Scientist: The target is an antibiotic biosynthesis monooxygenase from Burkholderiales.

Target sequence: MTPGCTIIGNIHGRPEKREALLALLQTFITPTRQEPGCIEYQFHVSAGDPNHFMFYENWDSREVLAQHLAMPYLQPMIEREHELLARPVHIVHFEMLAPLQAVHPTDAPDGTNRADR

Starting nanobody, numbered sequentially along the chain: QVQLQESGGGLVQAGGSLRLSCAASEHLSFGSAMGWFRQAPGKEREFVAAIIIFDGETYYADSVKGRFTISRDNAKRTQYLQMSSLKPEDTAVYYCAATKLFLKFKDPSEMDYWGQGTQVTVSS

The two are predicted to dock like this:
Amino acid sequence: MTPGCTIIGNIHGRPEKREALLALLQTFITPTRQEPGCIEYQFHVSAGDPNHFMFYENWDSREVLAQHLAMPYLQPMIEREHELLARPVHIVHFEMLAPLQAVHPTDAPDGTNRADR
Amino acid sequence: QVQLQESGGGLVQAGGSLRLSCAASEHLSFGSAMGWFRQAPGKEREFVAAIIIFDGETYYADSVKGRFTISRDNAKRTQYLQMSSLKPEDTAVYYCAATKLFLKFKDPSEMDYWGQGTQVTVSS
């Protein structure tokens, strides 16, 4: 049993490309949430910088994360990095030291099989 | 099909420096790692250094730590190995390599792409 992991994906867009960047980043959300082993995938903008976006991601394992990172639908972010971003994508990776907290007891774990829980 | 092209090898005196370059014909995925392996005559190919594409983390063989630095320019699809304080023991053919499975970056049998190799010769 491998421990879960978290990644923080920081994306610093060029101000003049904000709309194009948002359009691209939004295409990642639904497919990623449907991937096996995706626990959580949330898209944010910095409260202090409207051009700094962040993906908060929880994955079942490093192996599952590796499969996600190889997905073809992510390739346009790499290919359009120079066009859309003020600096390279910056992803920080963490290993979970504590297990994910069970939500309220009425959310019985064995009765739910969803990638977003 | 990704093709890797090395350059920068040559002859250098002990204590000298060289920079190796490796250009990829297309962008690797975020799940990839790129690295360098080397093979001296009569020896097995050994891991030298790697850089993980998605987070930029770098890894080095113990024998080169503090002397070699790997880096990457994503826009140019190129990685670099800056070699300093070179020793005769560093003499080898240096191979650029890449794997689609970044967790396997040290294992030559897990590399999906190899360059042709470039000779580095360090004279005493």

All structures and binding outcomes here are computed predictions, not measurements.

What does the binder change Phe30→Tyr do?

Colleague: Phe30, in CDR1, lies against the target's Leu69, Leu74, Met77, Ile78 and Val89, with a backbone hydrogen bond to Leu69. Predicted binding is stronger with tyrosine, and this design becomes the parent sequence. The ring gives up Leu74 and Val89 but gains hydrogen bonds to the target's Glu81 and the backbone of Ile78. The hydroxyl probably anchors it at the polar edge of a hydrophobic patch.

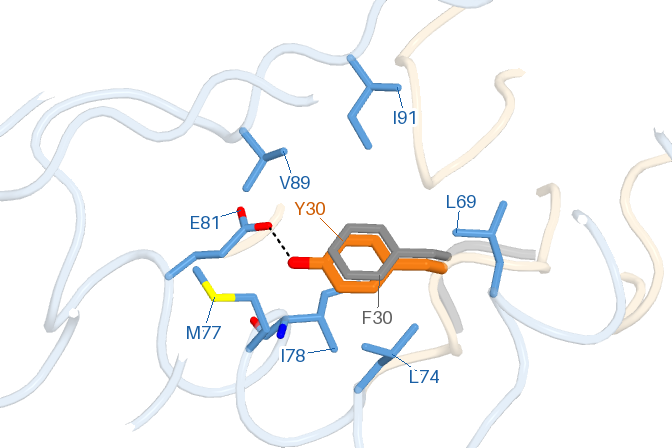
Phe30→Tyr near the target's Leu69, Ile78 and Glu81, with the old side chain gray, the new one orange and target residues blue. Throughout, dashed lines are the polar contacts of just the one model drawn; the text goes by what most predictions agree on, which may be fewer bonds.

Scientist: What about Gly31→Ala next door?

Colleague: Gly31 makes a backbone hydrogen bond with the target's Leu69. The predicted effect is strongly negative, so glycine stays. No reliable binding pose emerges, leaving no contacts to interpret. The loop may need a backbone shape that glycine adopts most easily.

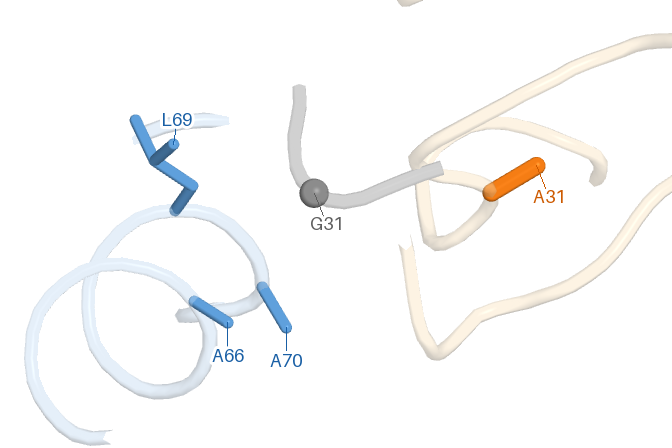
Gly31→Ala overlaid on the earlier design's pose, beside the target's Ala66, Leu69 and Ala70.

Scientist: And Gly56→Ser/Leu101→Asn together?

Colleague: Gly56, in CDR2, has no consistent contact with the target, and Leu101, in CDR3, only grazes its Ala66. This design is expected to be a stronger binder, and both changes join the parent sequence. Ser56 stays clear of the target and Asn101 still just brushes Ala66, so the contacts don't explain the gain. Neither change can be credited separately.

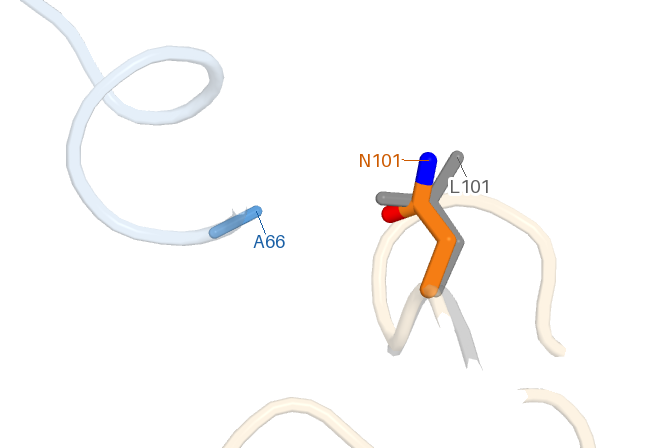
Leu101→Asn beside the target's Ala66.

Scientist: How does Phe54→Tyr fare?

Colleague: Phe54, in CDR2, sits between the target's helix residues Leu65 and Leu69 and its strand residues Ile91 and His93. The predicted effect is positive, and Tyr54 is carried forward. It keeps those contacts and adds a hydrogen bond to His93, as does the neighboring binder residue Asp55. Tyrosine seems to suit a site that offers both nonpolar surfaces for the ring and a histidine for the hydroxyl.

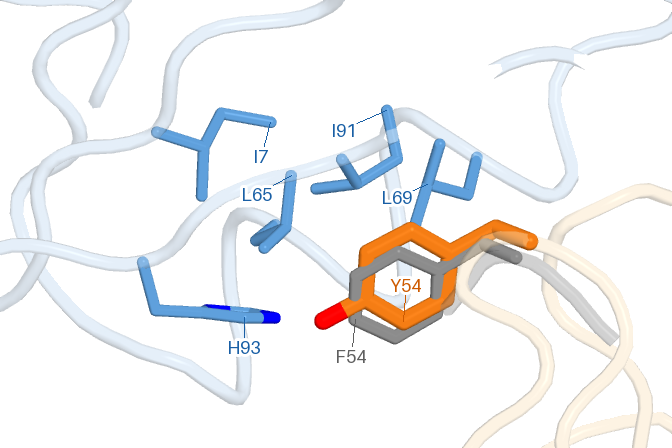
Phe54→Tyr among the target's Leu65, Leu69, Ile91 and His93.

Scientist: What happens with Asp55→Glu?

Colleague: Asp55 rests against the target's Ile91 while hydrogen bonding to His93. Predicted binding is much weaker, and aspartate stays. Glu55 still bonds to His93 but leaves Ile91, while the binder's Tyr54 loses the target's Leu65 and Leu69 and touches Ile78. The charge is the same, so the extra length probably shifts the loop and unseats the ring.

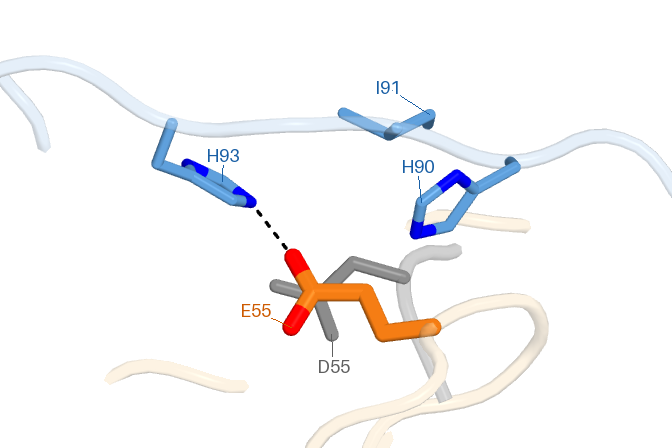
Asp55→Glu near the target's His90, Ile91 and His93.

Scientist: Take Ile53→Glu/Tyr54→Trp, in the same loop.

Colleague: Ile53 has only a glancing contact with the target's Ile78. Tyr54 meets the target's Leu65, Leu69, Ile91 and His93, and hydrogen bonds to that histidine. The pair is expected to give a far weaker binder and is dropped. Glu53 finds no lasting partner. Trp54 keeps the nonpolar contacts and reaches the target's Ile7, but neither it nor the binder's Asp55 bonds to His93. The bulkier ring or the new charge could be responsible, or both.

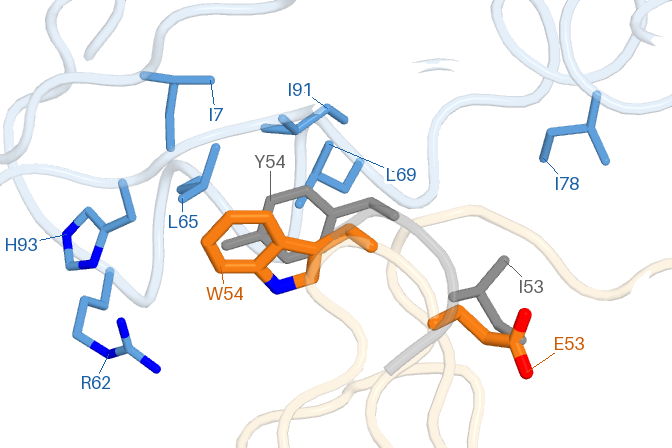
Ile53→Glu/Tyr54→Trp near the target's Ile7, Leu69, Ile78, Ile91 and His93.

Scientist: What does Gly31→Arg do?

Colleague: It replaces the glycine whose backbone bonds to the target's Leu69. The predicted effect is large and negative, and the parent sequence stands. As with alanine, the complex has no dependable pose. That such different side chains share this result suggests the loss of glycine itself matters.

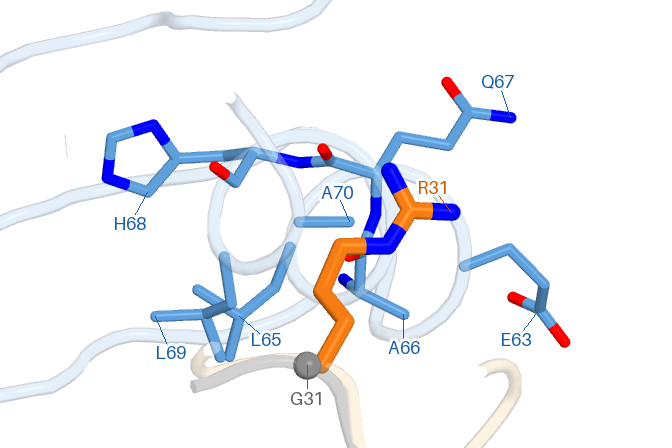
Gly31→Arg overlaid on the earlier design's pose, near the target's Ala66, Gln67, Leu69 and Ala70.

Scientist: How about Tyr30→Ile?

Colleague: Tyr30 touches the target's Leu69, Met77, Ile78 and Glu81, hydrogen bonding to Glu81 and the Ile78 backbone. With isoleucine, predicted binding is far weaker, so tyrosine is retained. Ile30 reaches the target's Leu69, Leu74, Met77 and Ile78, but its side chain cannot form hydrogen bonds. The binder's framework residue Asn74 also loses its bond to the Ile78 backbone. Hydrophobicity alone apparently cannot replace the ring and its hydroxyl.

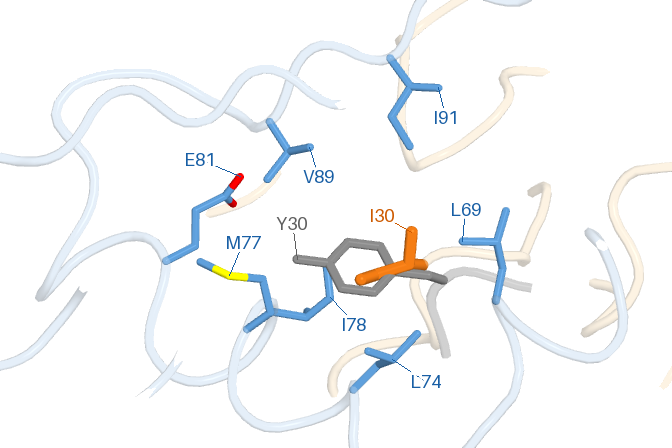
Tyr30→Ile among the target's Leu69, Leu74, Met77, Ile78 and Glu81.

Scientist: And His27→Lys?

Colleague: His27, in CDR1, lies against the target's Glu79 and bonds through its backbone to Gln75. The design is expected to be a much weaker binder, and histidine stays. Lys27 keeps those contacts and adds a hydrogen bond to the target's Ile78 backbone. However, the binder's Asn74 loses its bond to that same residue, Leu28 loses its bond to the target's Gln75, and Tyr54 leaves the target's Leu65. Lysine beside glutamate looks attractive, but it may disturb more than it adds.

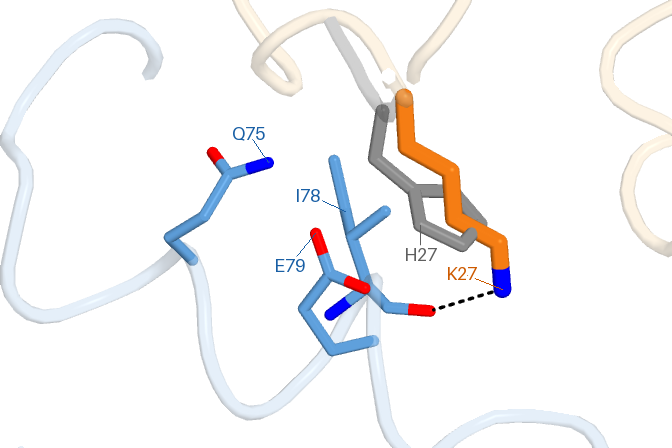
His27→Lys beside the target's Gln75, Ile78 and Glu79.

Scientist: What does Gly31→Ala do in the present parent sequence?

Colleague: Gly31 still has its backbone bond to the target's Leu69. The predicted effect is again strongly negative, and the change is discarded. Once more no credible pose appears, so the changes adopted since the earlier attempt don't seem to relieve the loop's dependence on glycine.

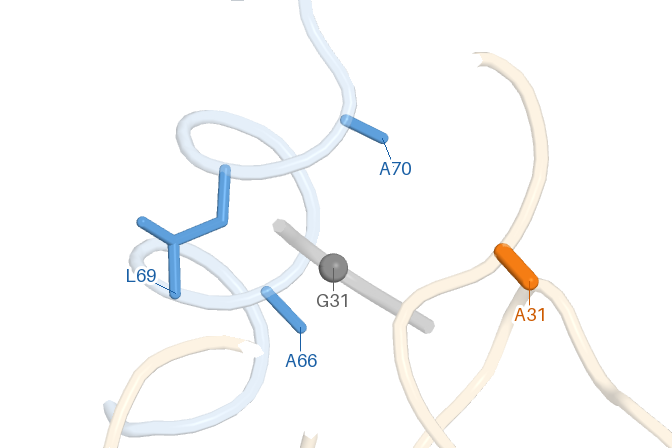
Gly31→Ala superimposed on the earlier design's pose, with the target's Ala66, Leu69 and Ala70.

Scientist: Suppose we go back with Tyr30→Phe.

Colleague: That removes the hydroxyl from the residue bonded to the target's Glu81 and Ile78 backbone. Predicted binding is weaker, so Tyr30 remains. Phe30 spreads over more hydrophobic surface, adding the target's Leu74, Val89 and Ile91, and makes a backbone bond with Leu69. But tyrosine's hydrogen bonds are gone, and the binder's Asp55 lets go of the target's Ile91 and His93. This agrees with the first design in suggesting that the hydroxyl is worth more than extra nonpolar contact.

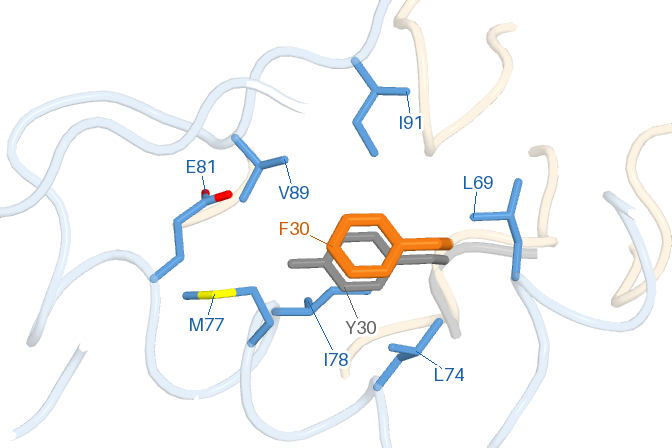
Tyr30→Phe among the target's Leu69, Ile78, Glu81, Val89 and Ile91.

Scientist: What about Tyr30→Ser?

Colleague: Serine offers a hydroxyl without the ring that covers the target's Leu69, Met77 and Ile78. A much weaker binder is expected, and the parent sequence is kept. Ser30 touches only Leu69. It is presumably too short to fill the patch or to carry its hydroxyl out to the target's Glu81.

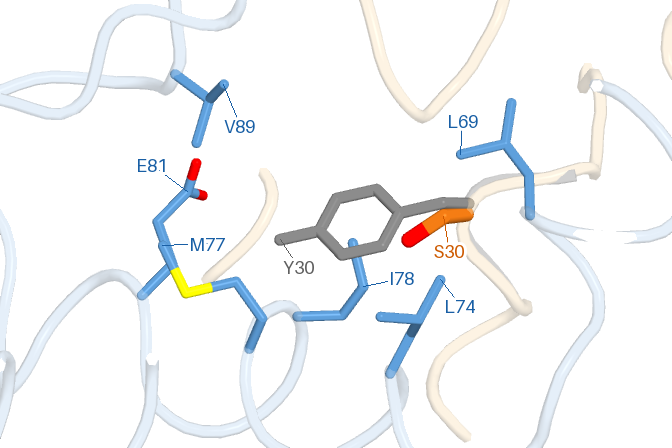
Tyr30→Ser near the target's Leu69, Met77, Ile78 and Glu81.

Scientist: And Tyr30→Trp?

Colleague: This puts a larger ring where tyrosine spans the target's Leu69, Met77, Ile78 and Glu81. The predicted effect is negative, and tyrosine stays. Trp30 makes the same contacts as phenylalanine, likewise missing the bonds to Glu81 and the Ile78 backbone. Both aromatics cost less than isoleucine or serine, which suggests that a ring supplies the fit and tyrosine's hydroxyl improves on it.

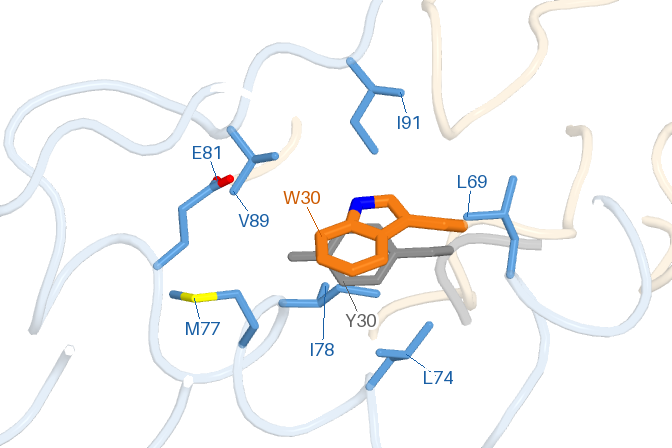
Tyr30→Trp among the target's Leu69, Leu74, Met77, Ile78 and Val89.

Scientist: How does Leu28→Asp turn out?

Colleague: Leu28, in CDR1, engages the target through a backbone hydrogen bond to Gln75. Predicted binding is much weaker, so leucine is retained. Asp28 keeps that bond, but the binder's His27 loses its own to Gln75. The binder's Ser29 now meets the target's Ala70, and Tyr30 shifts toward the target's Leu74, giving up its bonds to Glu81 and Ile78. Leucine may help hold the loop's shape in a way that a short, charged side chain cannot.

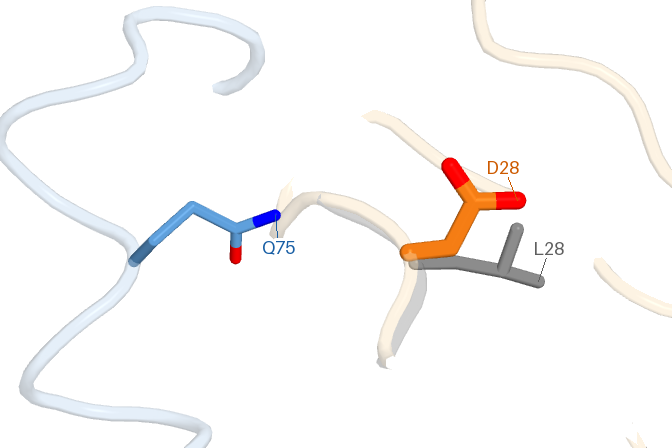
Leu28→Asp beside the target's Gln75.

Scientist: What happens with Gly31→Gln?

Colleague: The glycine's contact is its backbone bond to the target's Leu69. The predicted effect is negative, though less severe than with alanine or arginine, and Gly31 stays. Gln31 keeps that bond, lies against the target's Ala66, Leu69 and Ala70, and hydrogen bonds to the Ala66 backbone. A side chain can therefore fit in the model, so crowding is not the whole explanation. These new contacts may partly repay the cost of losing glycine's backbone freedom.

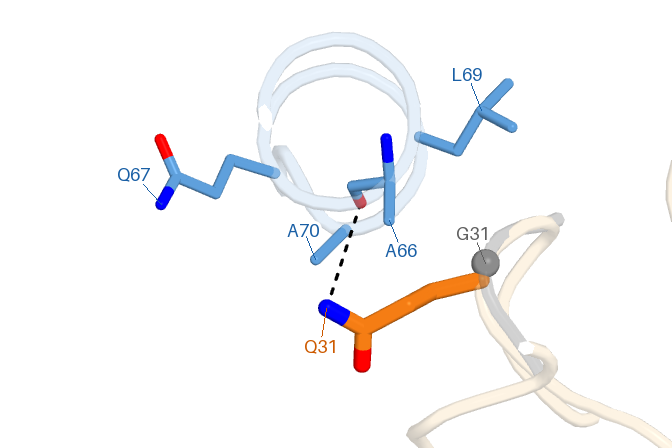
Gly31→Gln beside the target's Ala66, Gln67, Leu69 and Ala70.

Scientist: Consider Tyr30→Phe/Phe102→Trp.

Colleague: Tyr30 bonds to the target's Glu81 and Ile78 backbone, while Phe102, in CDR3, rests on the target's Ala66. This design is expected to be a far weaker binder, and neither change is kept. Phe30 again lacks tyrosine's bonds. Trp102 moves to the target's Leu69 and His93, while the binder's Tyr54 loses contact with those residues and Leu65. Tyr30→Phe alone cost less, so tryptophan probably adds to the loss by competing for Tyr54's site.

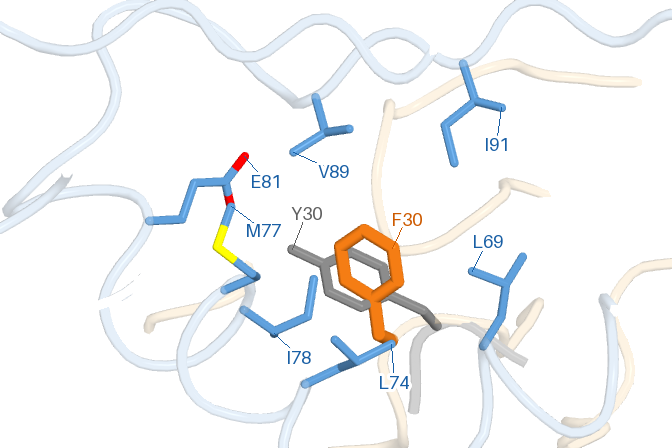
Tyr30→Phe near the target's Leu69, Leu74, Met77, Ile78 and Glu81.

Scientist: And Phe102→Val?

Colleague: Here a small branched side chain replaces the ring on the target's Ala66. Predicted binding is far weaker, and phenylalanine stays. Val102 hardly reaches Ala66, the binder's Tyr54 loses the target's Leu65, and Asp55 loses the target's Ile91 and His93. Phe102 may both cover the helix and help position CDR2, with valine too small for either job.

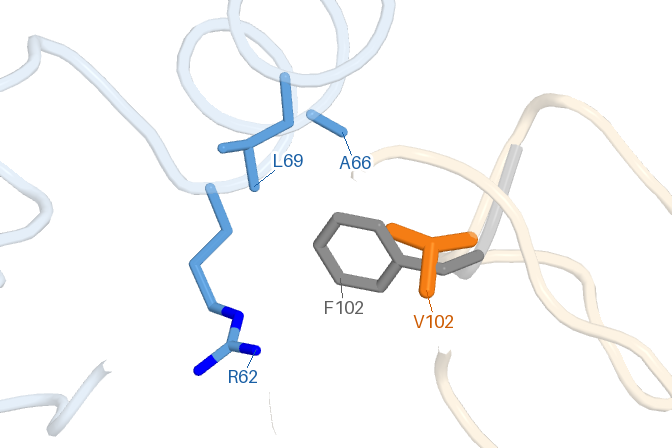
Phe102→Val near the target's Arg62, Ala66 and Leu69.

Scientist: What does Leu28→Tyr do?

Colleague: Leu28's contact is its backbone bond to the target's Gln75. The predicted effect is negative, so leucine remains. Tyr28 preserves the bond and adds nothing, while the binder's Tyr54 and Asp55 lose the target's Leu65 and Ile91, respectively. The local contacts don't explain this. Tyrosine costs less than aspartate, perhaps because it retains some of leucine's nonpolar bulk.

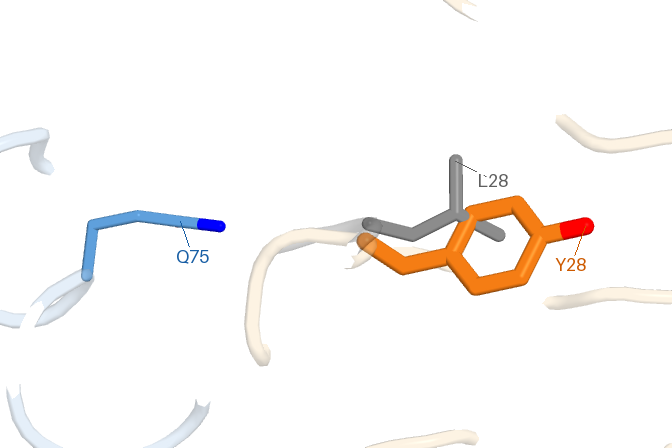
Leu28→Tyr beside the target's Gln75.

Scientist: Which design comes out best overall?

Colleague: The one carrying Phe30→Tyr/Phe54→Tyr/Gly56→Ser/Leu101→Asn. Its predicted binding is much stronger than the starting nanobody's, and its interface is modelled with confidence.

Final sequence: QVQLQESGGGLVQAGGSLRLSCAASEHLSYGSAMGWFRQAPGKEREFVAAIIIYDSETYYADSVKGRFTISRDNAKRTQYLQMSSLKPEDTAVYYCAATKNFLKFKDPSEMDYWGQGTQVTVSS

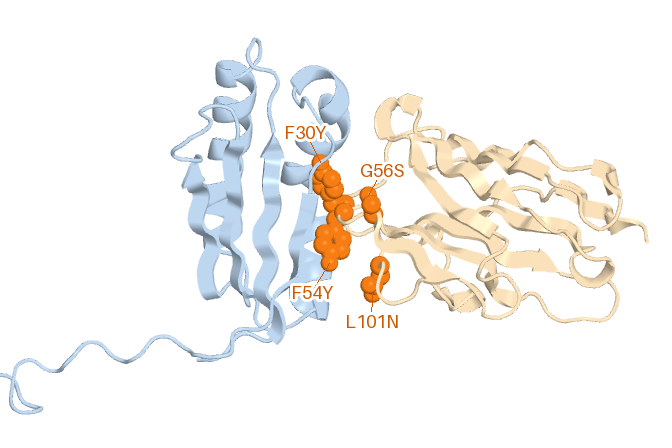
The whole final complex, with the target pale blue, the binder pale orange and the side chains that differ from the start as orange spheres.

Scientist: So what does this target want from a binder?

Colleague: The predictions favor tyrosines at binder positions 30 and 54, each covering hydrophobic surface and hydrogen bonding at its edge. Tyr30 lies on the target's Leu69, Met77 and Ile78 and reaches Glu81. Tyr54 lies on the target's Leu65, Leu69 and Ile91 and reaches His93, with the binder's short, acidic Asp55 alongside.

In CDR1, they favor His27 and Leu28, whose backbones bond to the target's Gln75, and glycine at 31 against the target's Leu69. In CDR3, they favor phenylalanine at 102 over the target's Ala66. Ser56 and Asn101 are favored as a pair, for unclear reasons. The binder's Leu103 also meets the target's Arg62, Glu63 and Ala66, and its framework residues Asn74 and Ala75 reach the target's Ile78, Glu81 and His82, though no design varies those binder positions.

The predictions argue against losing the ring or hydroxyl at binder position 30, replacing Gly31, lengthening Asp55, shrinking Phe102, or putting lysine at 27 or aspartate or tyrosine at 28. Tryptophan is disfavored at 30, and also at 54 and 102, where it appears only in paired changes. Added contacts at one position often come with weaker predicted binding when the binder's other residues lose theirs.